The target was a carrier domain-containing protein from a Gemmatimonadota bacterium.

Target sequence: MSDIFEKLIPIFRNVFDDDELIINETTNAEDIDEWDSLAHIRLVISIEKVFELRFTTDEISNLANVGDMAKLIMKKQTSG

Starting nanobody, numbered sequentially along the chain: QVQLQESGGGLVQAGGSLRLSCAASGSTSGILLMGWYRQAPGKEREFVAGILRGGMTNYADSVKGRFTISRDNDTVYLQMNSLKPEDTAVYYCAAIDESGLRSEDLFNYWGQGTQVTVSS

Here is the predicted structure of the unmutated complex.
Amino acid sequence: MSDIFEKLIPIFRNVFDDDELIINETTNAEDIDEWDSLAHIRLVISIEKVFELRFTTDEISNLANVGDMAKLIMKKQTSG
Amino acid sequence: QVQLQESGGGLVQAGGSLRLSCAASGSTSGILLMGWYRQAPGKEREFVAGILRGGMTNYADSVKGRFTISRDNDTVYLQMNSLKPEDTAVYYCAAIDESGLRSEDLFNYWGQGTQVTVSS
Repeated sequence: MSDIFEKLIPIFRNVFDDDELIINETTNAEDIDEWDSLAHIRLVISIEKVFELRFTTDEISNLANVGDMAKLIMKKQTSG
Repeated sequence: QVQLQESGGGLVQAGGSLRLSCAASGSTSGILLMGWYRQAPGKEREFVAGILRGGMTNYADSVKGRFTISRDNDTVYLQMNSLKPEDTAVYYCAAIDESGLRSEDLFNYWGQGTQVTVSS
């Protein structure tokens, strides 16, 4: 879990162009103004590249916060 | 295959309102995001608004506070208030599904367009 989170931090900082961005498992789109629908897609595509995973459209649309992202990544790593 | 059909365009006076609709049909279960682009004569097509399947939205700065995107099942609406002559354009519905998600263009389905004309 912490290994996943350590990789998520630079992804978020790059997508939102904010080298000081702080995230935790409860961080969501209400916490980051720039986290809109297109940014959400960019986050997911970046995560797919970094973790070498693929998400379905249902999975993408159901992610509510960073904690949900980390759990889904872990699930994909153990299943796949 | 996904088909997108726009409706609701027309002629309106500045300050007025219009509501555009876009109905998606066909293999719609894979659609992640639906939205609107517009193109004025002699200009490039520009993004207007989008809505993710989970409800998350985004808007171009030029329309924030005046336009509202919403979704009801496979139909997306664009409520356009406080219209200005600069909003005159053909408005295109567009969608992203799994095949477009990882492409350079993202949006891989487009409607035929509906004309919106705002007179002074």

All structures and changes in binding were computed predictions, with no measurement to confirm them.

## Step 1: N58S+E98Q

In the starting binder, CDR2 residue Asn58 lay against target Asp36 and Leu38 and hydrogen-bonded to Ser37, while CDR3 residue Glu98 bonded to the backbone of target Thr57. With N58S+E98Q the modelled interaction got stronger, and this design became the incumbent.

Ser58 formed hydrogen bonds with target Asp36, Ser37 and the backbone of Ser37 and Leu38. Gln98 bonded to the backbone of target Phe55. The short serine probably fitted this helix end more closely, although neither mutation was tested alone.

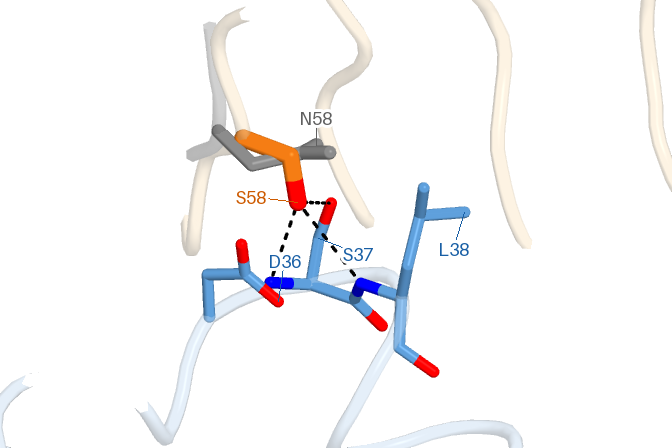
N58S is shown with the old side chain in gray, the new in orange, and target Asp36, Ser37 and Leu38 in blue. These views use one predicted model apiece and draw its polar contacts as dashes; a bond that most other predictions lack is treated as absent in the text.

## Step 2: I31L+S58N

Binder Ile31, in CDR1, had no steady target contact, whereas Ser58 bonded to target Asp36, Ser37 and Leu38. I31L+S58N made the modelled interaction much weaker.

Leu31 found no steady partner either. Asn58 kept a hydrogen bond only to target Ser37, and binder Phe47 left target Leu38. Losing the serine's network was a likely cause, but an indirect cost at position 31 remained possible.

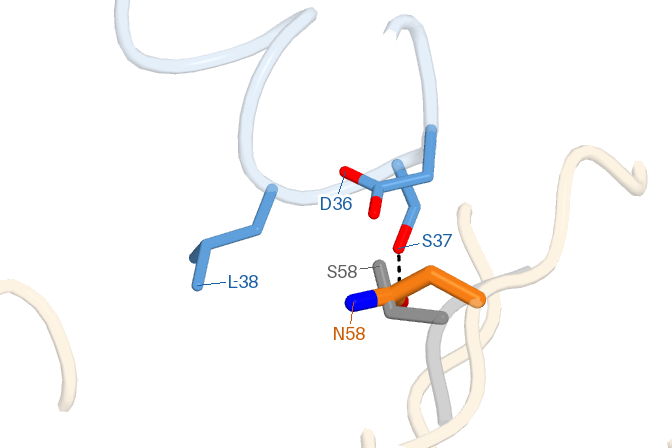
S58N is shown beside target Asp36, Ser37 and Leu38.

## Step 3: T57S+L101V

Binder Thr57 shared a backbone-to-backbone hydrogen bond with target Ser37, and Leu101 in CDR3 rested on target Ile41 and Ile45. The modelled interaction weakened under T57S+L101V, so the incumbent stayed.

Ser57 preserved the backbone bond, but Val101 only grazed the two isoleucines. Valine may have been too short to cover this hydrophobic patch.

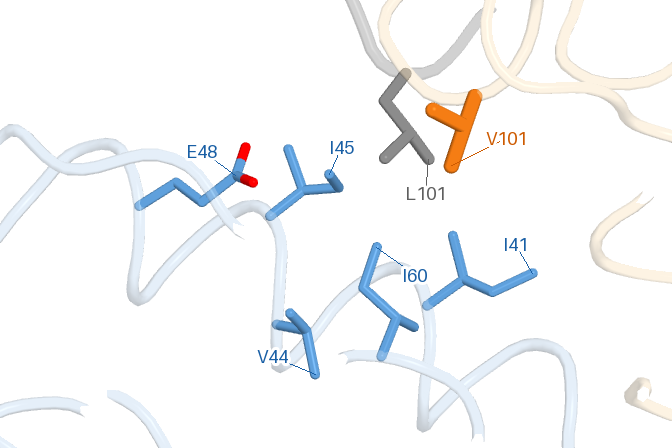
L101V is shown with target Ile41, Val44, Ile45, Glu48 and Ile60.

## Step 4: L33P

L33P replaced a CDR1 leucine that leaned on target Ser37. A much weaker modelled interaction followed, and the variant could not be placed reliably on the target. Proline restricts the backbone and lacks an amide hydrogen, so it may have distorted the end of CDR1.

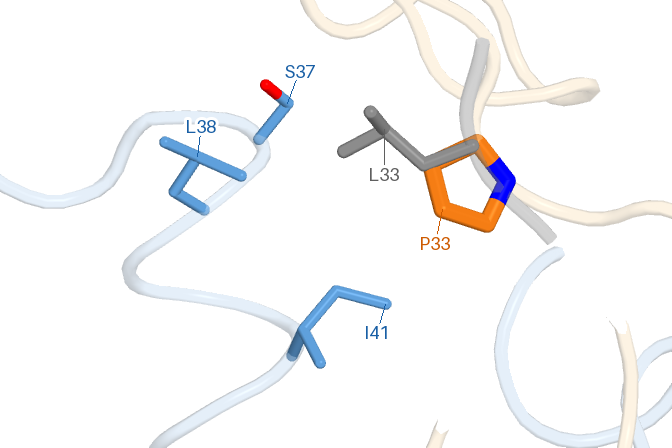
L33P is shown near target Ser37, Leu38 and Ile41.

## Step 5: G54A

G54A added a methyl group to CDR2 where Gly54 had just brushed target Ser61. The modelled interaction was essentially unchanged, and the mutation was not kept.

Ala54 settled against target Ser61, while binder Arg53 lost that contact and binder Leu101 left target Ile41. Gains and losses plausibly cancelled.

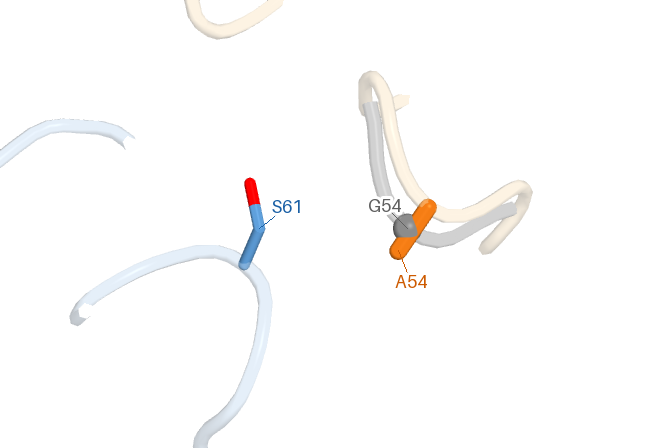
G54A is shown next to target Ser61.

## Step 6: I31K+R102H

Binder Ile31 had no regular partner on the target. Arg102 in CDR3 formed a salt bridge with target Glu48 but also lay against the like-charged target Arg54. Together, I31K+R102H weakened the modelled interaction.

His102 hydrogen-bonded to Glu48 and still touched Arg54, while Lys31 made no lasting contact. Binder Ser58 lost its bond to the backbone of target Ser37. This step alone could not show which mutation carried the cost.

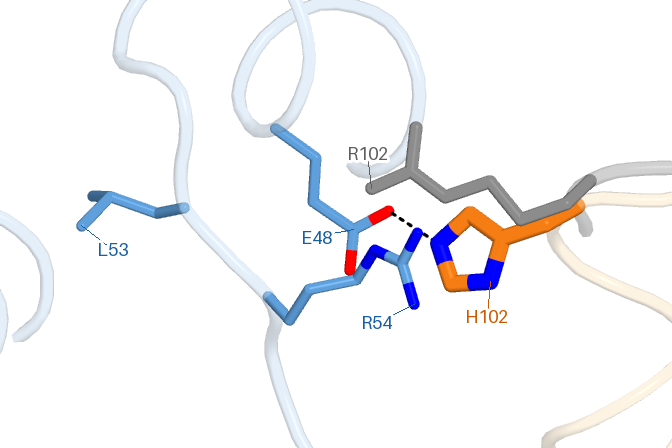
R102H is shown with target Glu48, Leu53 and Arg54.

## Step 7: S29L+G50I

Ser29 in CDR1 skimmed target Thr57, and Gly50 in CDR2 skimmed target Ser37. After S29L+G50I, the modelled interaction was far weaker.

Leu29 had no steady contact. Ile50 reached target Leu38, but binder Leu33 and Leu52 both came away from target Ser37. The branched side chain may have crowded a spot where glycine let the target approach.

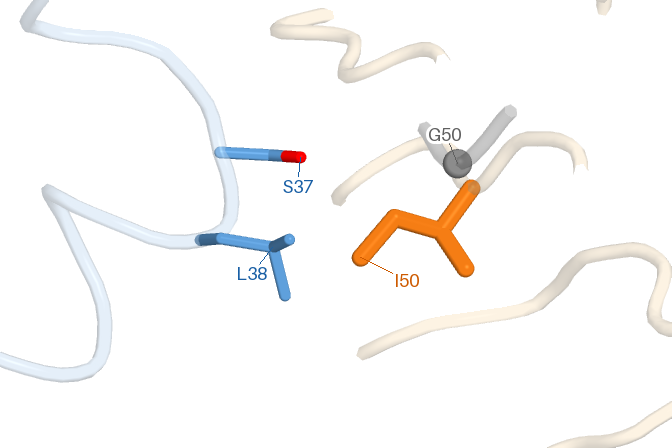
G50I is shown beside target Ser37 and Leu38.

## Step 8: L106I

L106I altered a CDR3 leucine in light contact with target Ile41 and Ile45. The modelled interaction got weaker.

Ile106 sat against target Ile45 and binder Ile96 met target Ile41, while binder Leu33 lost target Ser37. These contacts did not readily explain the result.

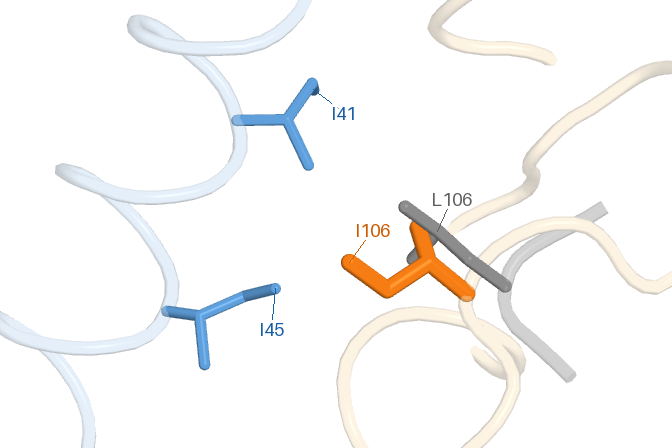
L106I is shown with target Ile41 and Ile45.

## Step 9: G30I

Gly30 in CDR1 scarcely reached target Thr57. G30I left the modelled interaction about where it was, and the incumbent remained. Ile30 made the same marginal contact, suggesting that its bulk lay mostly outside the interface.

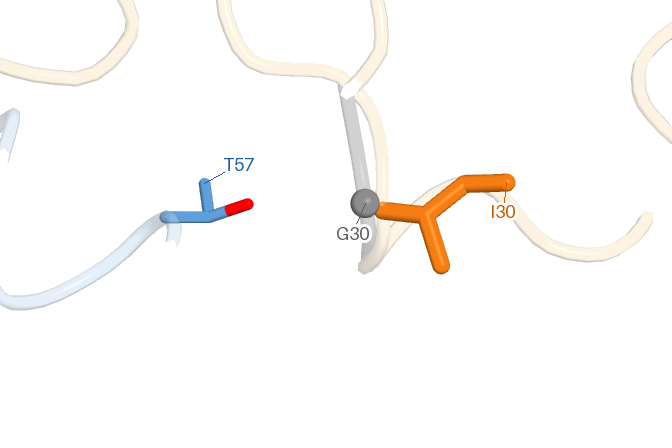
G30I is shown near target Thr57.

## Step 10: G54L

G54L put leucine in place of the CDR2 glycine that grazed target Ser61. This gave a weaker modelled interaction.

Like alanine earlier, Leu54 took over the Ser61 contact from binder Arg53. The contacts did not explain why leucine fared worse, though a large nonpolar group may have suited this polar spot poorly.

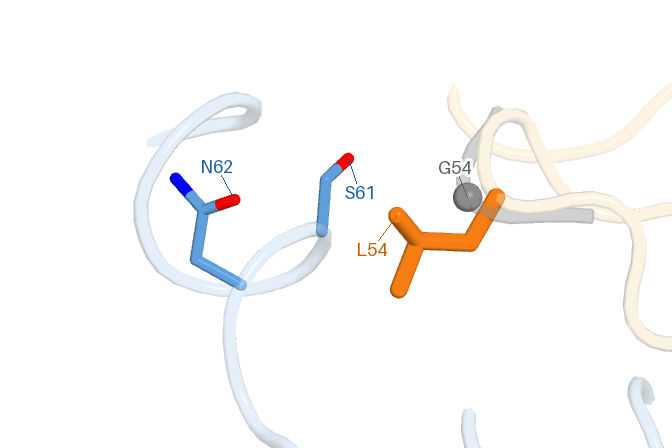
G54L is shown beside target Ser61 and Asn62.

## Step 11: R102H

R102H alone replaced the binder arginine that paired with target Glu48 and lay close to target Arg54. The modelled interaction strengthened, making this the new incumbent.

His102 hydrogen-bonded to Glu48 and nestled against target Ile45, Lys49 and Arg54. A largely neutral ring probably eased charge repulsion while adding packing. By comparison, the loss in step 6 pointed to I31K, alone or in combination, even though that position had no steady contact.

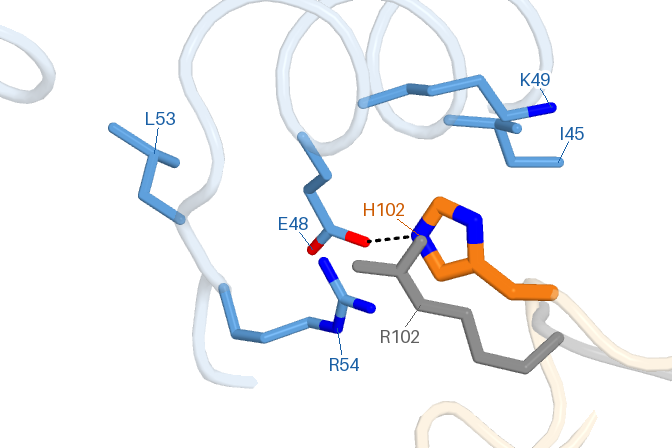
R102H is shown among target Ile45, Glu48, Lys49, Leu53 and Arg54.

## Step 12: M56R+S58D

Met56 in CDR2 lay across target Trp35, Asp36, Ser37 and His40, beside the hydrogen bonds of binder Ser58. M56R+S58D weakened the modelled interaction sharply.

Arg56 retained Trp35 and bonded to His40, but Asp58 lost the serine's bonds and put a negative charge beside target Asp36. The backbone bond between binder Thr57 and target Ser37 also disappeared. Repulsion and lost hydrogen bonds were likely contributors, with the arginine's share unresolved.

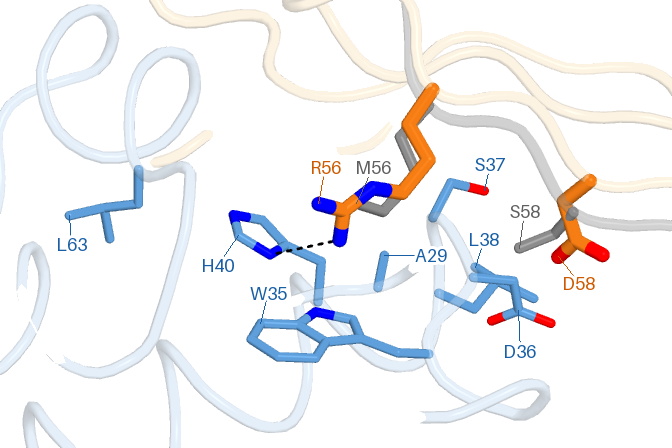
M56R+S58D is shown with target Trp35, Asp36, Ser37, Leu38 and His40.

## Step 13: Q98D+H102R

In the incumbent, Gln98 bonded to the backbone of target Phe55 and touched target Thr57, while His102 contacted target Ile45, Glu48, Lys49 and Arg54. The modelled interaction became weaker with Q98D+H102R.

Asp98 lost the backbone bond and hardly reached Thr57. Arg102 regained its salt bridge to Glu48, along with its closeness to Arg54. Undoing step 11 probably hurt, and aspartate may also have been too short.

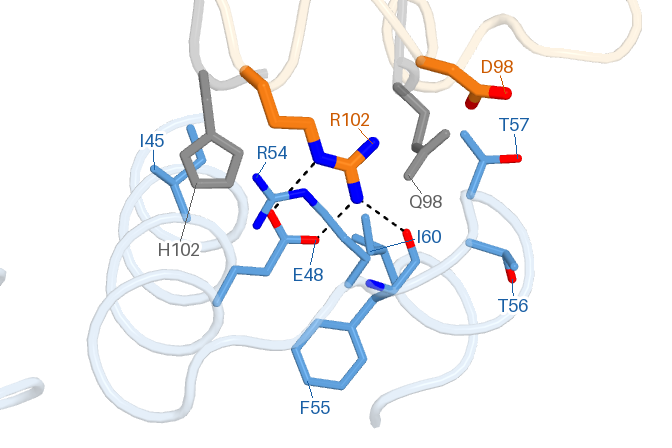
Q98D+H102R is shown with target Ile45, Glu48, Arg54, Phe55 and Thr57.

## Step 14: S58L+H102Y

Binder Ser58 bonded to target Asp36, Ser37 and Leu38, and binder His102 to target Glu48. S58L+H102Y produced a much weaker modelled interaction.

No dependable binding pose emerged, so new contacts could not be read. Leucine lacks the serine's hydroxyl and needs more room, which offered one explanation, though tyrosine could have contributed.

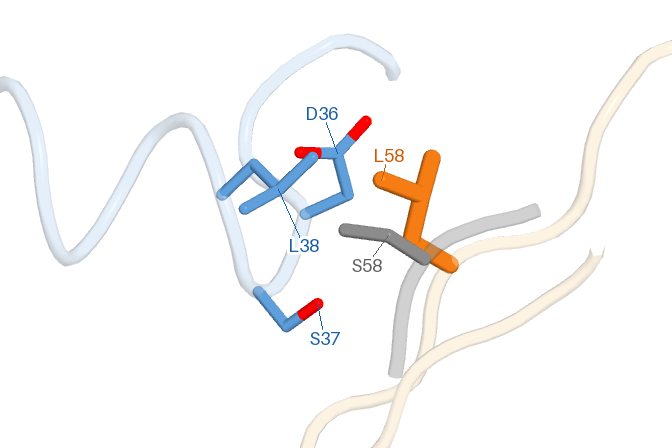
S58L is shown near target Asp36, Ser37 and Leu38.

## Step 15: R53I

Arg53 in CDR2 made only glancing contact with target Thr57 and Ser61. With R53I the modelled interaction held roughly steady, and arginine was retained.

Ile53 rested on both residues, but binder Leu52 lost target Ser37 and binder His102 lost target Arg54. The charge at position 53 appeared dispensable.

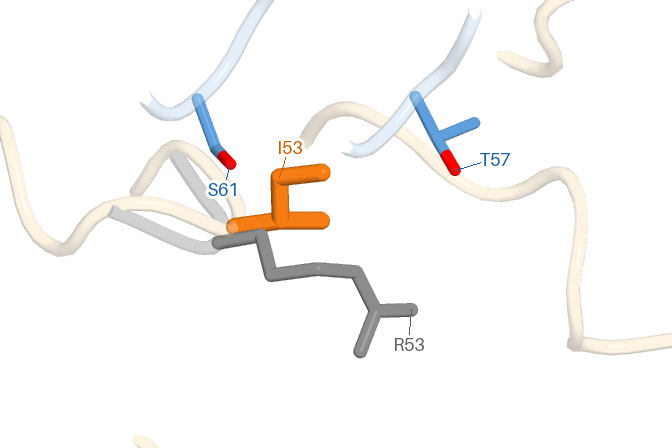
R53I is shown beside target Thr57 and Ser61.

## Step 16: M56F+S58F

Binder Met56 covered target Trp35, Asp36, Ser37 and His40, and binder Ser58 bonded to the stretch from Asp36 to Leu38. The modelled interaction got far weaker after M56F+S58F.

The variant had no trustworthy placement. Two rigid aromatic rings may have overfilled this close-fitting region while removing the hydroxyl's bonds.

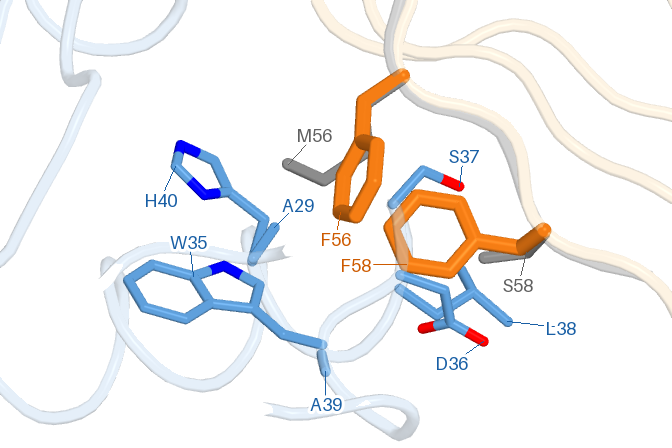
M56F+S58F is laid onto the earlier design's pose, with target Ala29 and Trp35 through His40.

## Step 17: S58L+L101F

S58L+L101F changed the binder serine bonded to target Asp36, Ser37 and Leu38, along with the CDR3 leucine resting on target Ile45. The result was a much weaker modelled interaction, with no reliable arrangement of the complex.

Because step 14 shared S58L, that mutation was the common suspect. Whether phenylalanine alone would fit at position 101 stayed unknown.

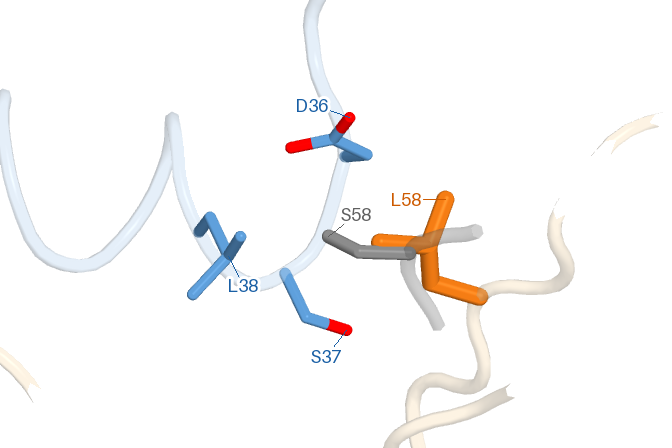
S58L is shown with target Asp36, Ser37 and Leu38.

## Step 18: Q98R+N108Q

Binder Gln98 bonded to the backbone of target Phe55 and touched target Thr57. Asn108, also in CDR3, had no steady contact. Q98R+N108Q made the modelled interaction stronger, and both mutations were kept.

Arg98 preserved the Phe55 bond and added a salt bridge to target Glu48, while Gln108 found no regular partner. The bridge plausibly outweighed the arginine's proximity to target Arg54, which binder His102 no longer touched, although Q98R was not isolated.

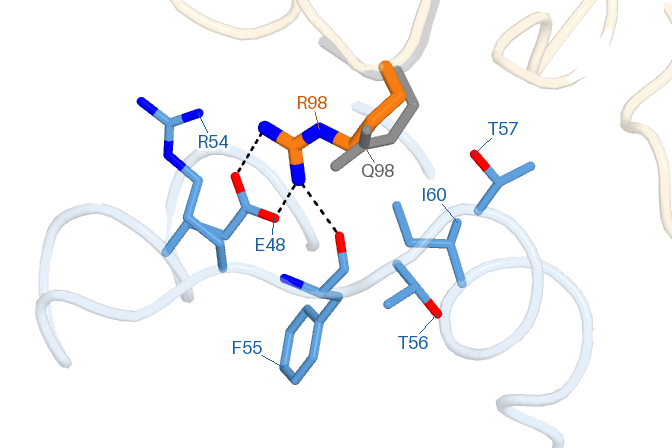
Q98R is shown with target Glu48, Arg54, Phe55, Thr56, Thr57 and Ile60.

## The resulting design

The best design carried N58S+E98R+R102H+N108Q. Its modelled interaction was much stronger than the starting nanobody's, and its interface was predicted with confidence.

Final sequence: QVQLQESGGGLVQAGGSLRLSCAASGSTSGILLMGWYRQAPGKEREFVAGILRGGMTSYADSVKGRFTISRDNDTVYLQMNSLKPEDTAVYYCAAIDRSGLHSEDLFQYWGQGTQVTVSS

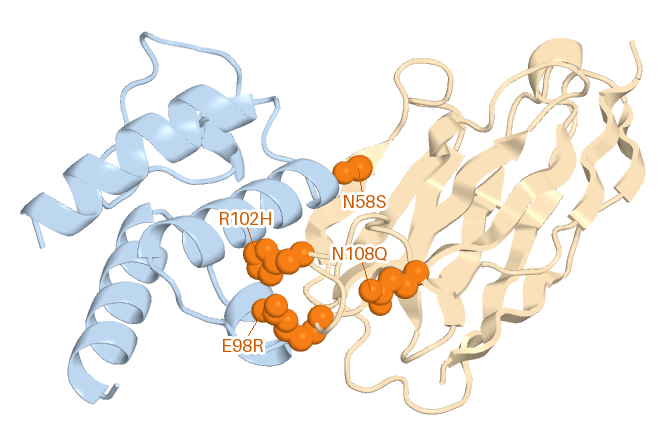
The final complex is shown with the target in pale blue, the binder in pale orange, and side chains that differ from the start as orange spheres.

## What the predictions favored

Around target Asp36, Ser37 and Leu38, the predictions favored a close approach by CDR2: a small hydrogen-bonding serine at binder position 58, glycine at 50, flexible methionine at 56 and a backbone bond from 57. Binder Leu33, Phe47, Leu52 and Phe107 supplied the surrounding packing. Every variant that replaced Ser58 had a much weaker modelled interaction, though each carried a second mutation.

Over target Ile41 and Ile45, the favored design used the binder's aliphatic Leu32, Ile96, Leu101 and Leu106. Near target Glu48, the predictions preferred histidine to arginine at binder position 102, accompanied by a long arginine at 98 that reached both Glu48 and the backbone of target Phe55.

The predictions argued against proline at binder position 33, leucine at 54 and isoleucine at 106. Paired mutations also cautioned against bulk or negative charge at 58, bulk at 50, shorter side chains at 98 or 101, and replacing Ile31. Added hydrophobic surface at binder positions 30, 53 and 54 brought no predicted gain.